The target was a tetratricopeptide repeat protein from Nostoc sp.

Target sequence: MLFIKFSCVAAYPHHESQSLSQFSYLHSALGEIPQAIDYGEQALAIAQNVNNSLFKGIALAVLGLAYLEAGKFVHSLRFIVASFIALPPWRGGDSKLLLALILKRFFKYLSKLSFIHLKKFIE

Starting nanobody (VHH), numbered sequentially rather than by an antibody scheme: QVQLVETGGGLVQPGGSLRLSCTASGFSISDYMMTWYRQAPGKQRELVAVITSRGTTLNYTDSVRGRFTISRDNTKNMVYLQMNSLKPEDTAVYYCNVYVLNSWGQGTQVTVSS

Backbone model:
């Protein structure tokens, strides 16, 4: 069972970004991909506005998850790479765990690919 | 290759209007959040407006609320910024951006002067 943290402080933009990322993650887990993408993009926009690398990385990671659950593997990888670049290596332990779990799921999906489906994955 | 090209800037009197266009190539904007920034001389670049891949809009500069409207046309692969009731403080270079692709245009100059 996955525990999701919710922000109780909606008046602070950095907490709003984190809360929206958590909503994005929840919607991905529920299979509600359009909502997951919309929440993740709003989280990213707020993180960009306040220029916060940690929240940018978190938002990018949950967007990577949303696209992975949608089966858009190349698109998902773009967001995963962008998340890795935004997250500093010595910060965001919980965020690195989230990224690792997303990568584990990504490679699990890759292991199910066959030669017949390789073209679809590259697209 | 990913490319963004801004057009539509120019010299305009206070109270006037301009419509900026951002033409994307090398990728489809339909899957991406699109952003307008501006940078006035001697100031840091600031976020002006965002439109999500689903069409949700966010305006970040209080001084532009009610005056600037961001929109997208995914079939033309274009993003727009409609700027109305322009003021001298809107004078800046305006940039289109896709964060996840680390892609910026060259910018288009908007000058609001009597």
């Amino acid at each position: 069972m996955l525990f999701i943290k919710f922000s109780c402080v909606a008046a602070y933009p950095h907490h709003e970004s984190q809360s929206l990322s958590q909503f994005s993650y929840l919607h991905s887990a529920l299979g509600e991909i359009p909502q997951a993408i919309d929440y993740g993009e709003q989280a990213l926009a707020i993180a960009q506005n306040v220029n916060n690398s940690l929240f940018k990385g978190i938002a990018l990671a949950v967007l990577g998850l949303a696209y992975l659950e949608a089966g858009k593997f190349v698109h998902s990888l773009r967001f995963i790479v962008a998340s890795f670049i935004a997250l500093p290596p010595w910060r965001g332990g919980d965020s690195k765990l989230l990224l690792a779990l997303i990568l584990k799921r990504f490679f699990k999906y890759l292991s199910k690919l066959s030669f017949i489906h390789l073209k679809k994955f590259i697209e | 290759q990913v490319q963004l090209v801004e057009t539509g800037g120019g010299l305009v009197q206070p109270g006037g209007s301009l419509r900026l266009s951002c033409t994307a190539s090398g990728f489809s904007i339909s899957d991406y959040m699109m952003t307008w920034y501006r940078q006035a001389p001697g100031k840091q670049r600031e976020l002006v407006a965002v439109i999500t891949s689903r069409g949700t809009t966010l305006n970040y500069t209080d001084s532009v609320r009610g005056r600037f409207t961001i929109s997208r046309d995914n079939t033309k692969n274009m993003v727009y910024l409609q700027m109305n009731s322009l003021k001298p403080e809107d004078t800046a270079v305006y940039y289109c951006n896709v964060y996840v692709l680390n892609s910026w245009g060259q910018g288009t100059q908007v000058t609001v002067s009597s």

All structures and binding outcomes here were computed, and none were measured.

The first mutant was L58->F, in the binder's CDR2, where the leucine rested against target Q42. Owing to this mutation, the complex was predicted to weaken. The phenylalanine kept Q42 and reached A45, but binder T52 and T56 both lost their hydrogen bonds to target D38. The bulkier ring may have nudged the loop out of position. The starting sequence remained the working design.

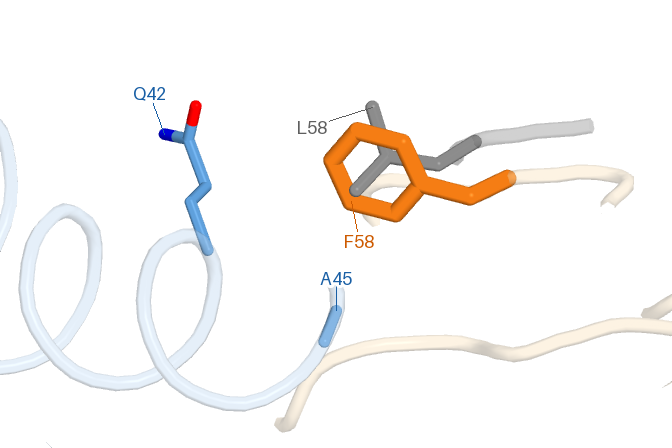
L58->F beside target Q42 and A45, with the old side chain in gray, the new one in orange and target residues in blue. Here and below, any dashes link polar atoms that lie close in one sampled model; some don't hold up in repeat predictions, and the text doesn't count them.

Next came S53->D/Y99->R. In CDR2, S53 hydrogen-bonded to target E41 through both backbone and side chain, while Y99 in CDR3 lay against target L44, Q48, K56 and L60. When binding was modelled, the pair hurt it badly. No reliable bound arrangement emerged. Aspartate beside E41 and arginine beside K56 would each bring like charges together, though neither mutation was tested alone.

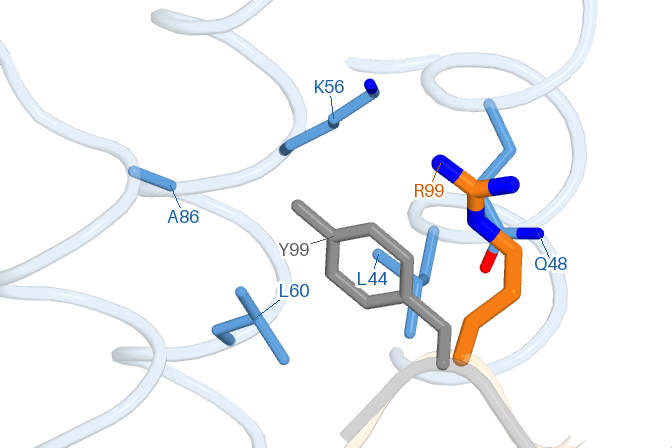
Y99->R laid onto the earlier design's pose, with target L44, Q48, K56, L60 and A86.

T35->S/S53->L combined a change at a CDR1 threonine that only grazed target Q48 with another replacement of the serine bonded to E41. The prediction amounted to a downgrade in binding. S35 still grazed Q48. L53 leaned on E41 and kept the backbone hydrogen bond, but had no hydroxyl for the second one, and binder T52 and T56 let go of target D38. Those lost polar contacts were a plausible cause, although a contribution from S35 could not be excluded.

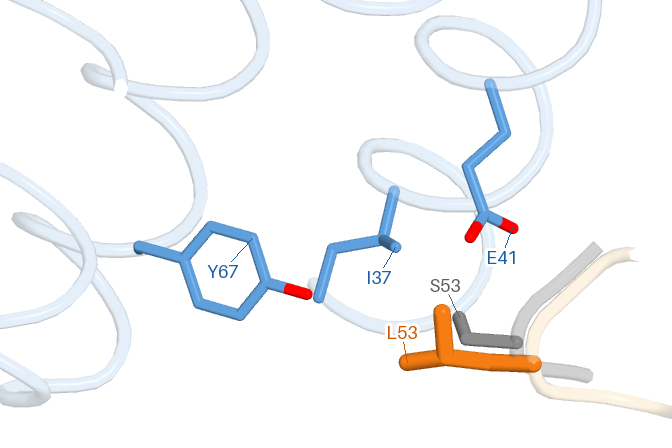
S53->L with target I37, E41 and Y67.

Y32->K replaced a CDR1 tyrosine that sat against target H75 and hydrogen-bonded to R78. Predicted affinity sank far below that of the working design, and the binder could not be placed with confidence. The likely trouble was trading an aromatic ring and its hydroxyl for a positive charge next to an arginine.

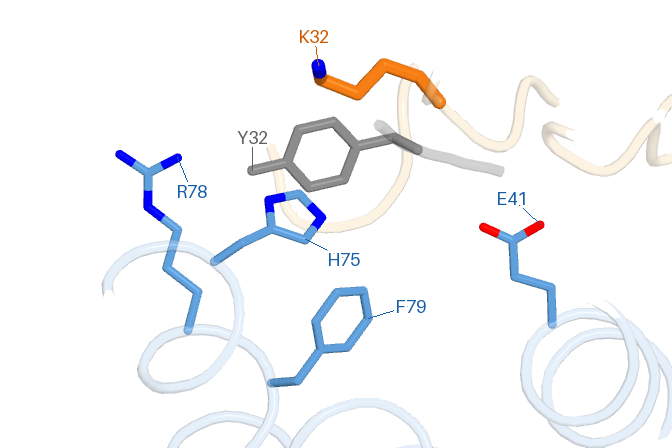
Y32->K with target E41, H75, R78 and F79.

S53->R/Y99->F revisited the serine on target E41 and the tyrosine on L44, Q48, K56 and L60. In this mutant, the binder's computed hold on the target was much weaker. There was no trustworthy structure to show why. Arginine might have seemed a natural partner for E41, but it may have been too large for the serine's place, and the tyrosine's hydroxyl was removed at the same time.

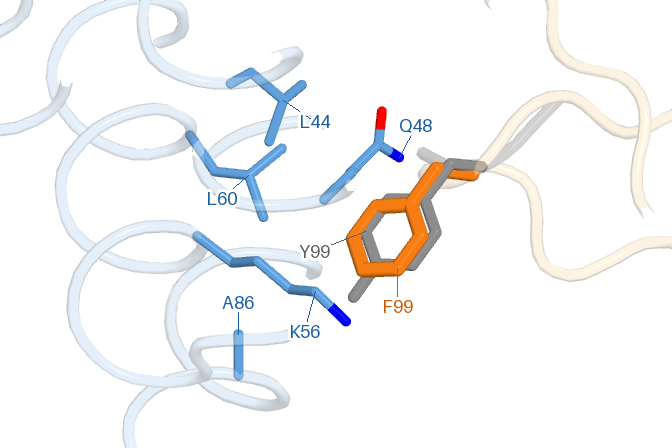
Y99->F with target L44, Q48, K56, L60 and A86.

D31->E/M33->Q changed two CDR1 residues. D31 formed a salt bridge with target K72, touched H75 and made backbone hydrogen bonds to Y67 and H75, while M33 lay across target E41, L44 and A45. The resulting complex was predicted to bind more tightly, and this mutant became the working design. E31 preserved the aspartate's contacts and added packing against K72. Q33 stayed against E41 and hydrogen-bonded to target Q48, which binder framework residue L47 now touched too. The longer acid, the new amide or both could have supplied the gain.

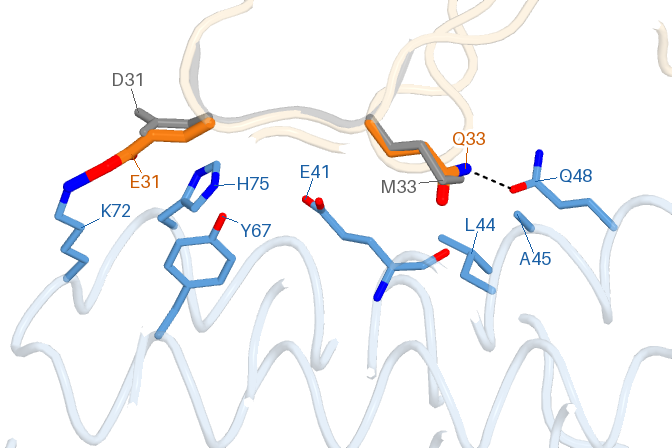
D31->E/M33->Q with target E41, L44, A45, Q48, Y67, K72 and H75.

T52->S removed a methyl group from a CDR2 residue that, in the new working design, rested on target E41. The modelled complex strengthened as a result, and the mutation was kept. S52 itself hardly reached E41, but its neighbors shifted: binder R54 formed a salt bridge with target D38, L58 settled against E41, and Q33 swapped its hydrogen bond from Q48 to the E41 backbone. Contacts of binder R54 with target P34 and of Y60 with A45 disappeared. The smaller residue probably let CDR2 sit better against this acidic stretch of helix.

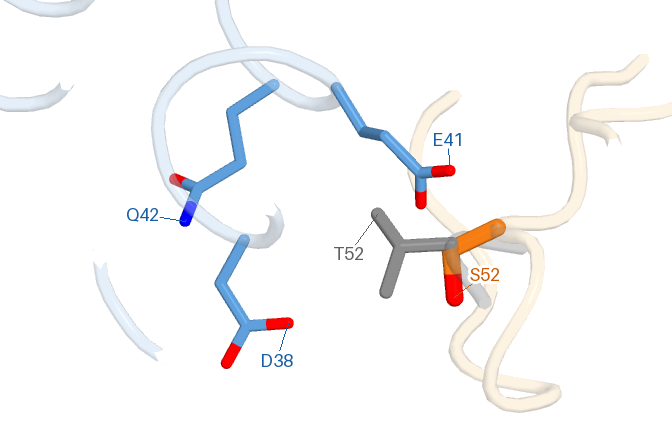
T52->S with target D38, E41 and Q42.

Y99->E replaced the CDR3 tyrosine, which by then lay against only target K56 and L60. In the calculation it helped binding, so it joined the working design. E99 formed a salt bridge with K56 and both touched and hydrogen-bonded to Q48. Binder Q33 also moved its hydrogen bond from the E41 backbone back to Q48. A carboxylate apparently suited this lysine and glutamine better than an aromatic ring had.

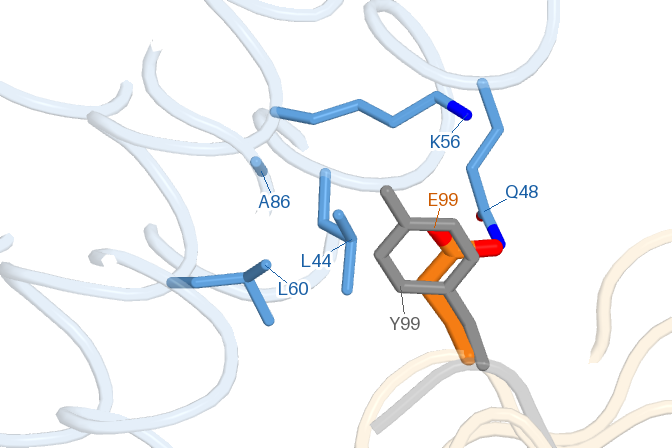
Y99->E with target L44, Q48, K56, L60 and A86.

V50->G/V100->Q altered two valines, V50 in CDR2 against target A45 and V100 in CDR3 against R78 and F79. This counted as a severe downgrade to predicted binding, with no dependable placement of the binder. Glycine could have left a gap over A45, and glutamine could have been too long or polar beside F79, but their effects could not be separated.

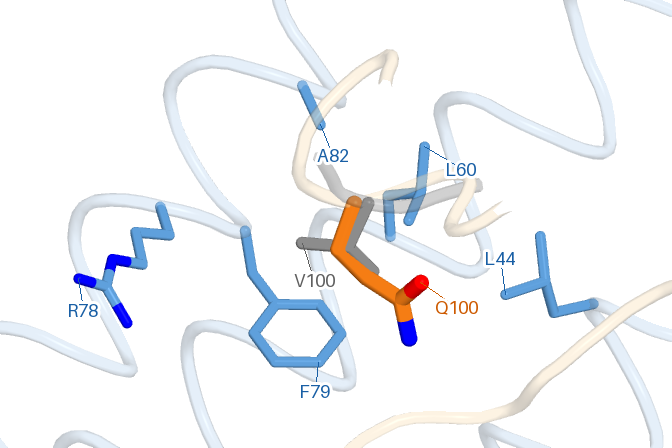
V100->Q with target L44, L60, R78, F79 and A82.

V100->M changed only the valine on target R78 and F79. Expected affinity fell far below the working design's. Methionine kept F79 but exchanged R78 for L60, and binder E99 lost its hydrogen bond to target Q48. Hydrophobicity alone seemed insufficient here, with the longer chain perhaps disturbing the glutamate next door.

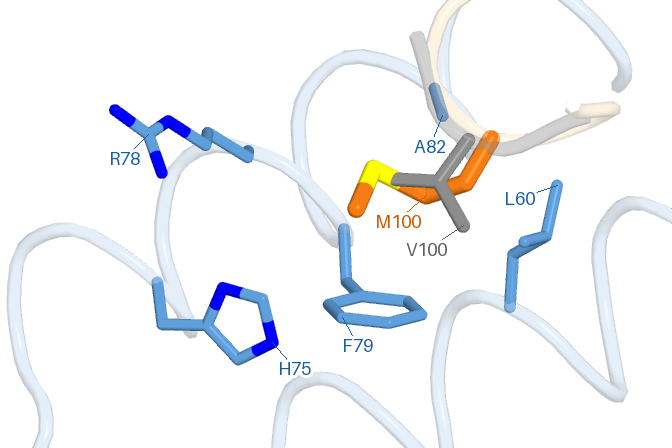
V100->M with target L60, H75, R78, F79 and A82.

V100->P put a proline at the same spot against target R78 and F79. The binder's predicted hold was about unchanged, and the working design kept its valine. P100 touched only F79, but binder Y32 picked up target F79, Q33 picked up E41 and E99 picked up L44. The compact ring probably fitted the available space, with those contacts offsetting the loss of R78.

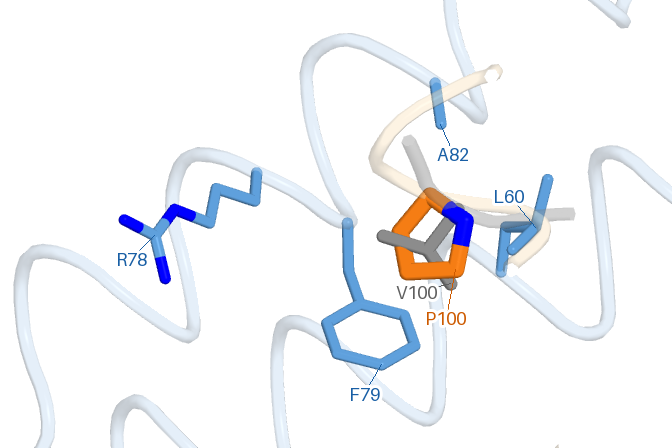
V100->P with target L60, R78, F79 and A82.

L58->V shortened the CDR2 leucine, which now lay on target E41 and A45. The modelled complex bound less tightly than the working design. Valine made no lasting contact with the target, and binder N59 lost a hydrogen bond to target N49, although L47 gained a contact there. The side chain was probably too short to reach the helix.

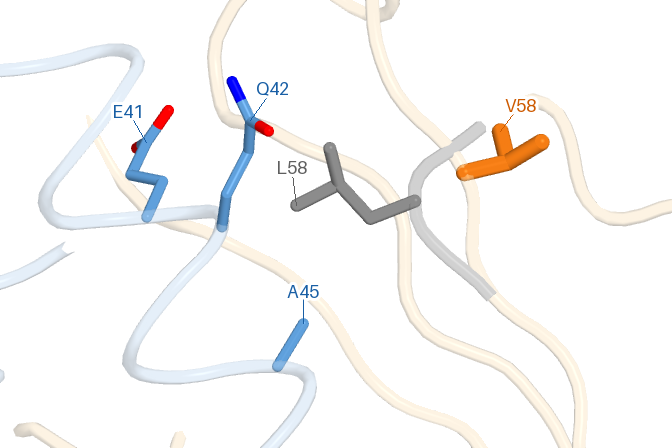
L58->V with target E41, Q42 and A45.

V100->I added one carbon to the valine touching target R78 and F79. With that change, the complex weakened in the prediction. Isoleucine held R78 but lost F79, while binder Y32 gained F79 and E99 gained target L44. Taken with methionine and proline, this suggested that position 100 had little room for anything larger than valine.

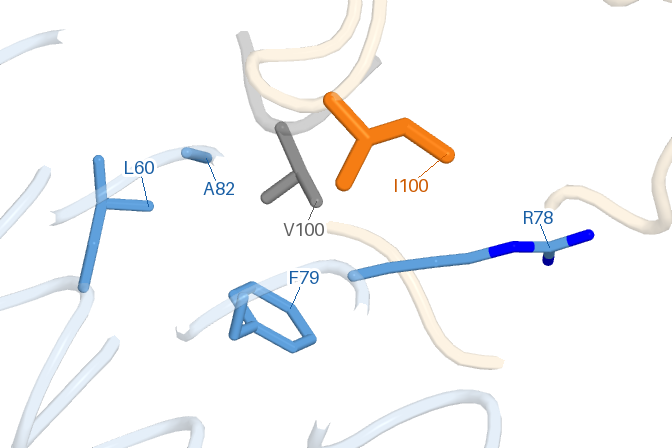
V100->I with target L60, R78, F79 and A82.

E31->R/S53->E changed the CDR1 glutamate that engaged target K72 and H75, along with the serine bonded to E41. Computed binding suffered heavily, and no convincing complex formed. Repulsion was a reasonable guess at either site, since arginine would have faced K72 and glutamate would have faced E41.

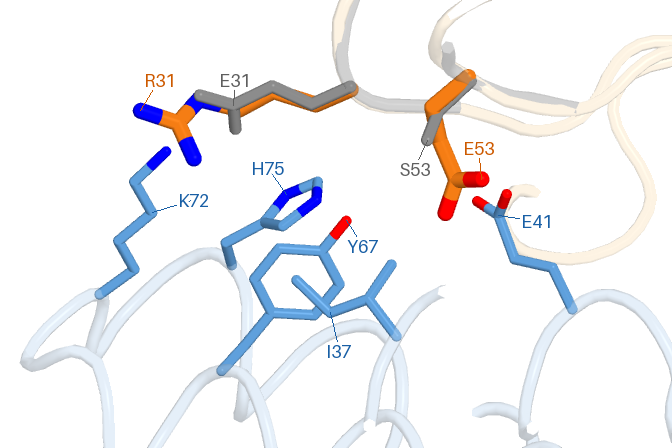
E31->R/S53->E laid onto the earlier design's pose, with target I37, E41, Y67, K72 and H75.

L58->K exchanged the leucine on target E41 and A45 for a lysine. It came out as a predicted downgrade. Despite the nearby acid, the lysine found no stable partner, and the only gain was binder L47 touching target N49. With phenylalanine and valine also having fallen short, leucine's particular size and nonpolar shape seemed to be what fitted.

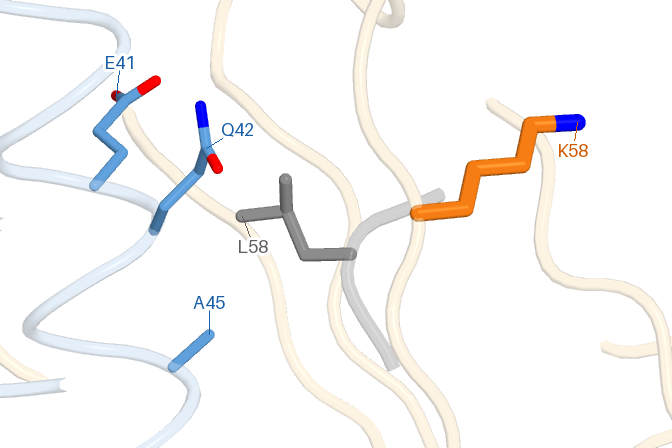
L58->K with target E41, Q42 and A45.

L101->Q replaced a CDR3 leucine that only brushed target R78. Affinity was predicted to drop below that of the working design. Glutamine made no consistent contact with the target, and binder Y32 gained one with F79. These contacts did not explain the decline.

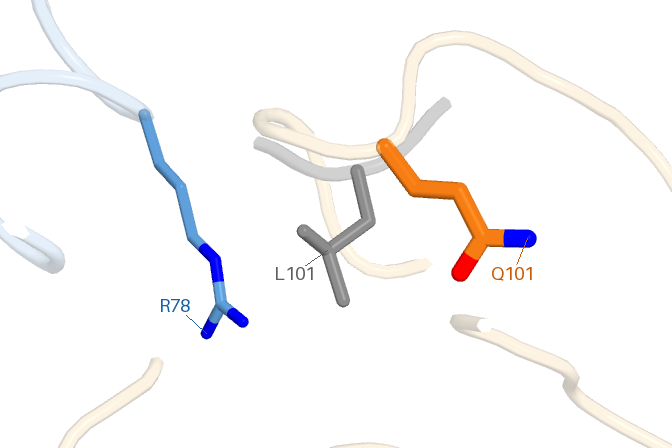
L101->Q with target R78.

The best design overall carried D31->E/M33->Q/T52->S/Y99->E. Its interface was modelled with confidence, and its predicted binding was far better than the starting nanobody's.

Final sequence: QVQLVETGGGLVQPGGSLRLSCTASGFSISEYQMTWYRQAPGKQRELVAVISSRGTTLNYTDSVRGRFTISRDNTKNMVYLQMNSLKPEDTAVYYCNVEVLNSWGQGTQVTVSS

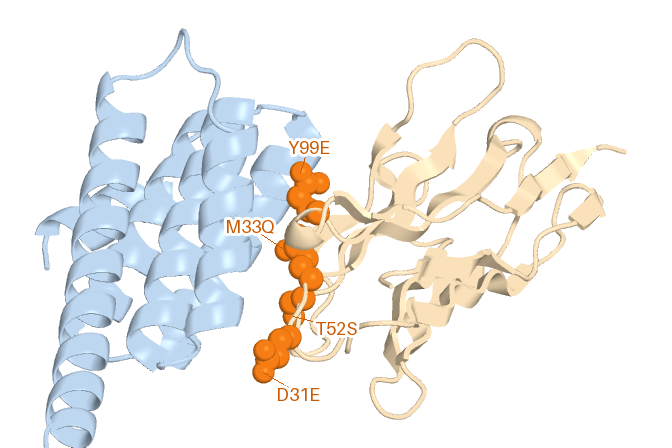
The whole final complex, with the target in pale blue, the binder in pale orange and side chains that differ from the start as orange spheres.

Taken together, the predictions favored a binder that met this target's charges with opposite ones: E31 against target K72, E99 against K56 and R54 against D38. Around those salt bridges, the preferred design supplied hydrogen bonds from Y32 to target R78, from Q33 and E99 to Q48, from S53 to E41 and from N59 to N49. Serine did better than threonine at binder position 52. Every mutant that replaced S53 fared worse, though each also carried a second mutation.

At the nonpolar contacts, the predictions favored a close fit over added bulk. That meant leucine at binder position 58 against target E41 and A45, and a compact valine or proline at 100 against F79, with V50 and L101 left in place. They argued against larger side chains at 100, lysine in place of Y32 or L58 and, on the evidence of double mutants only, like charges facing target E41, K56 or K72.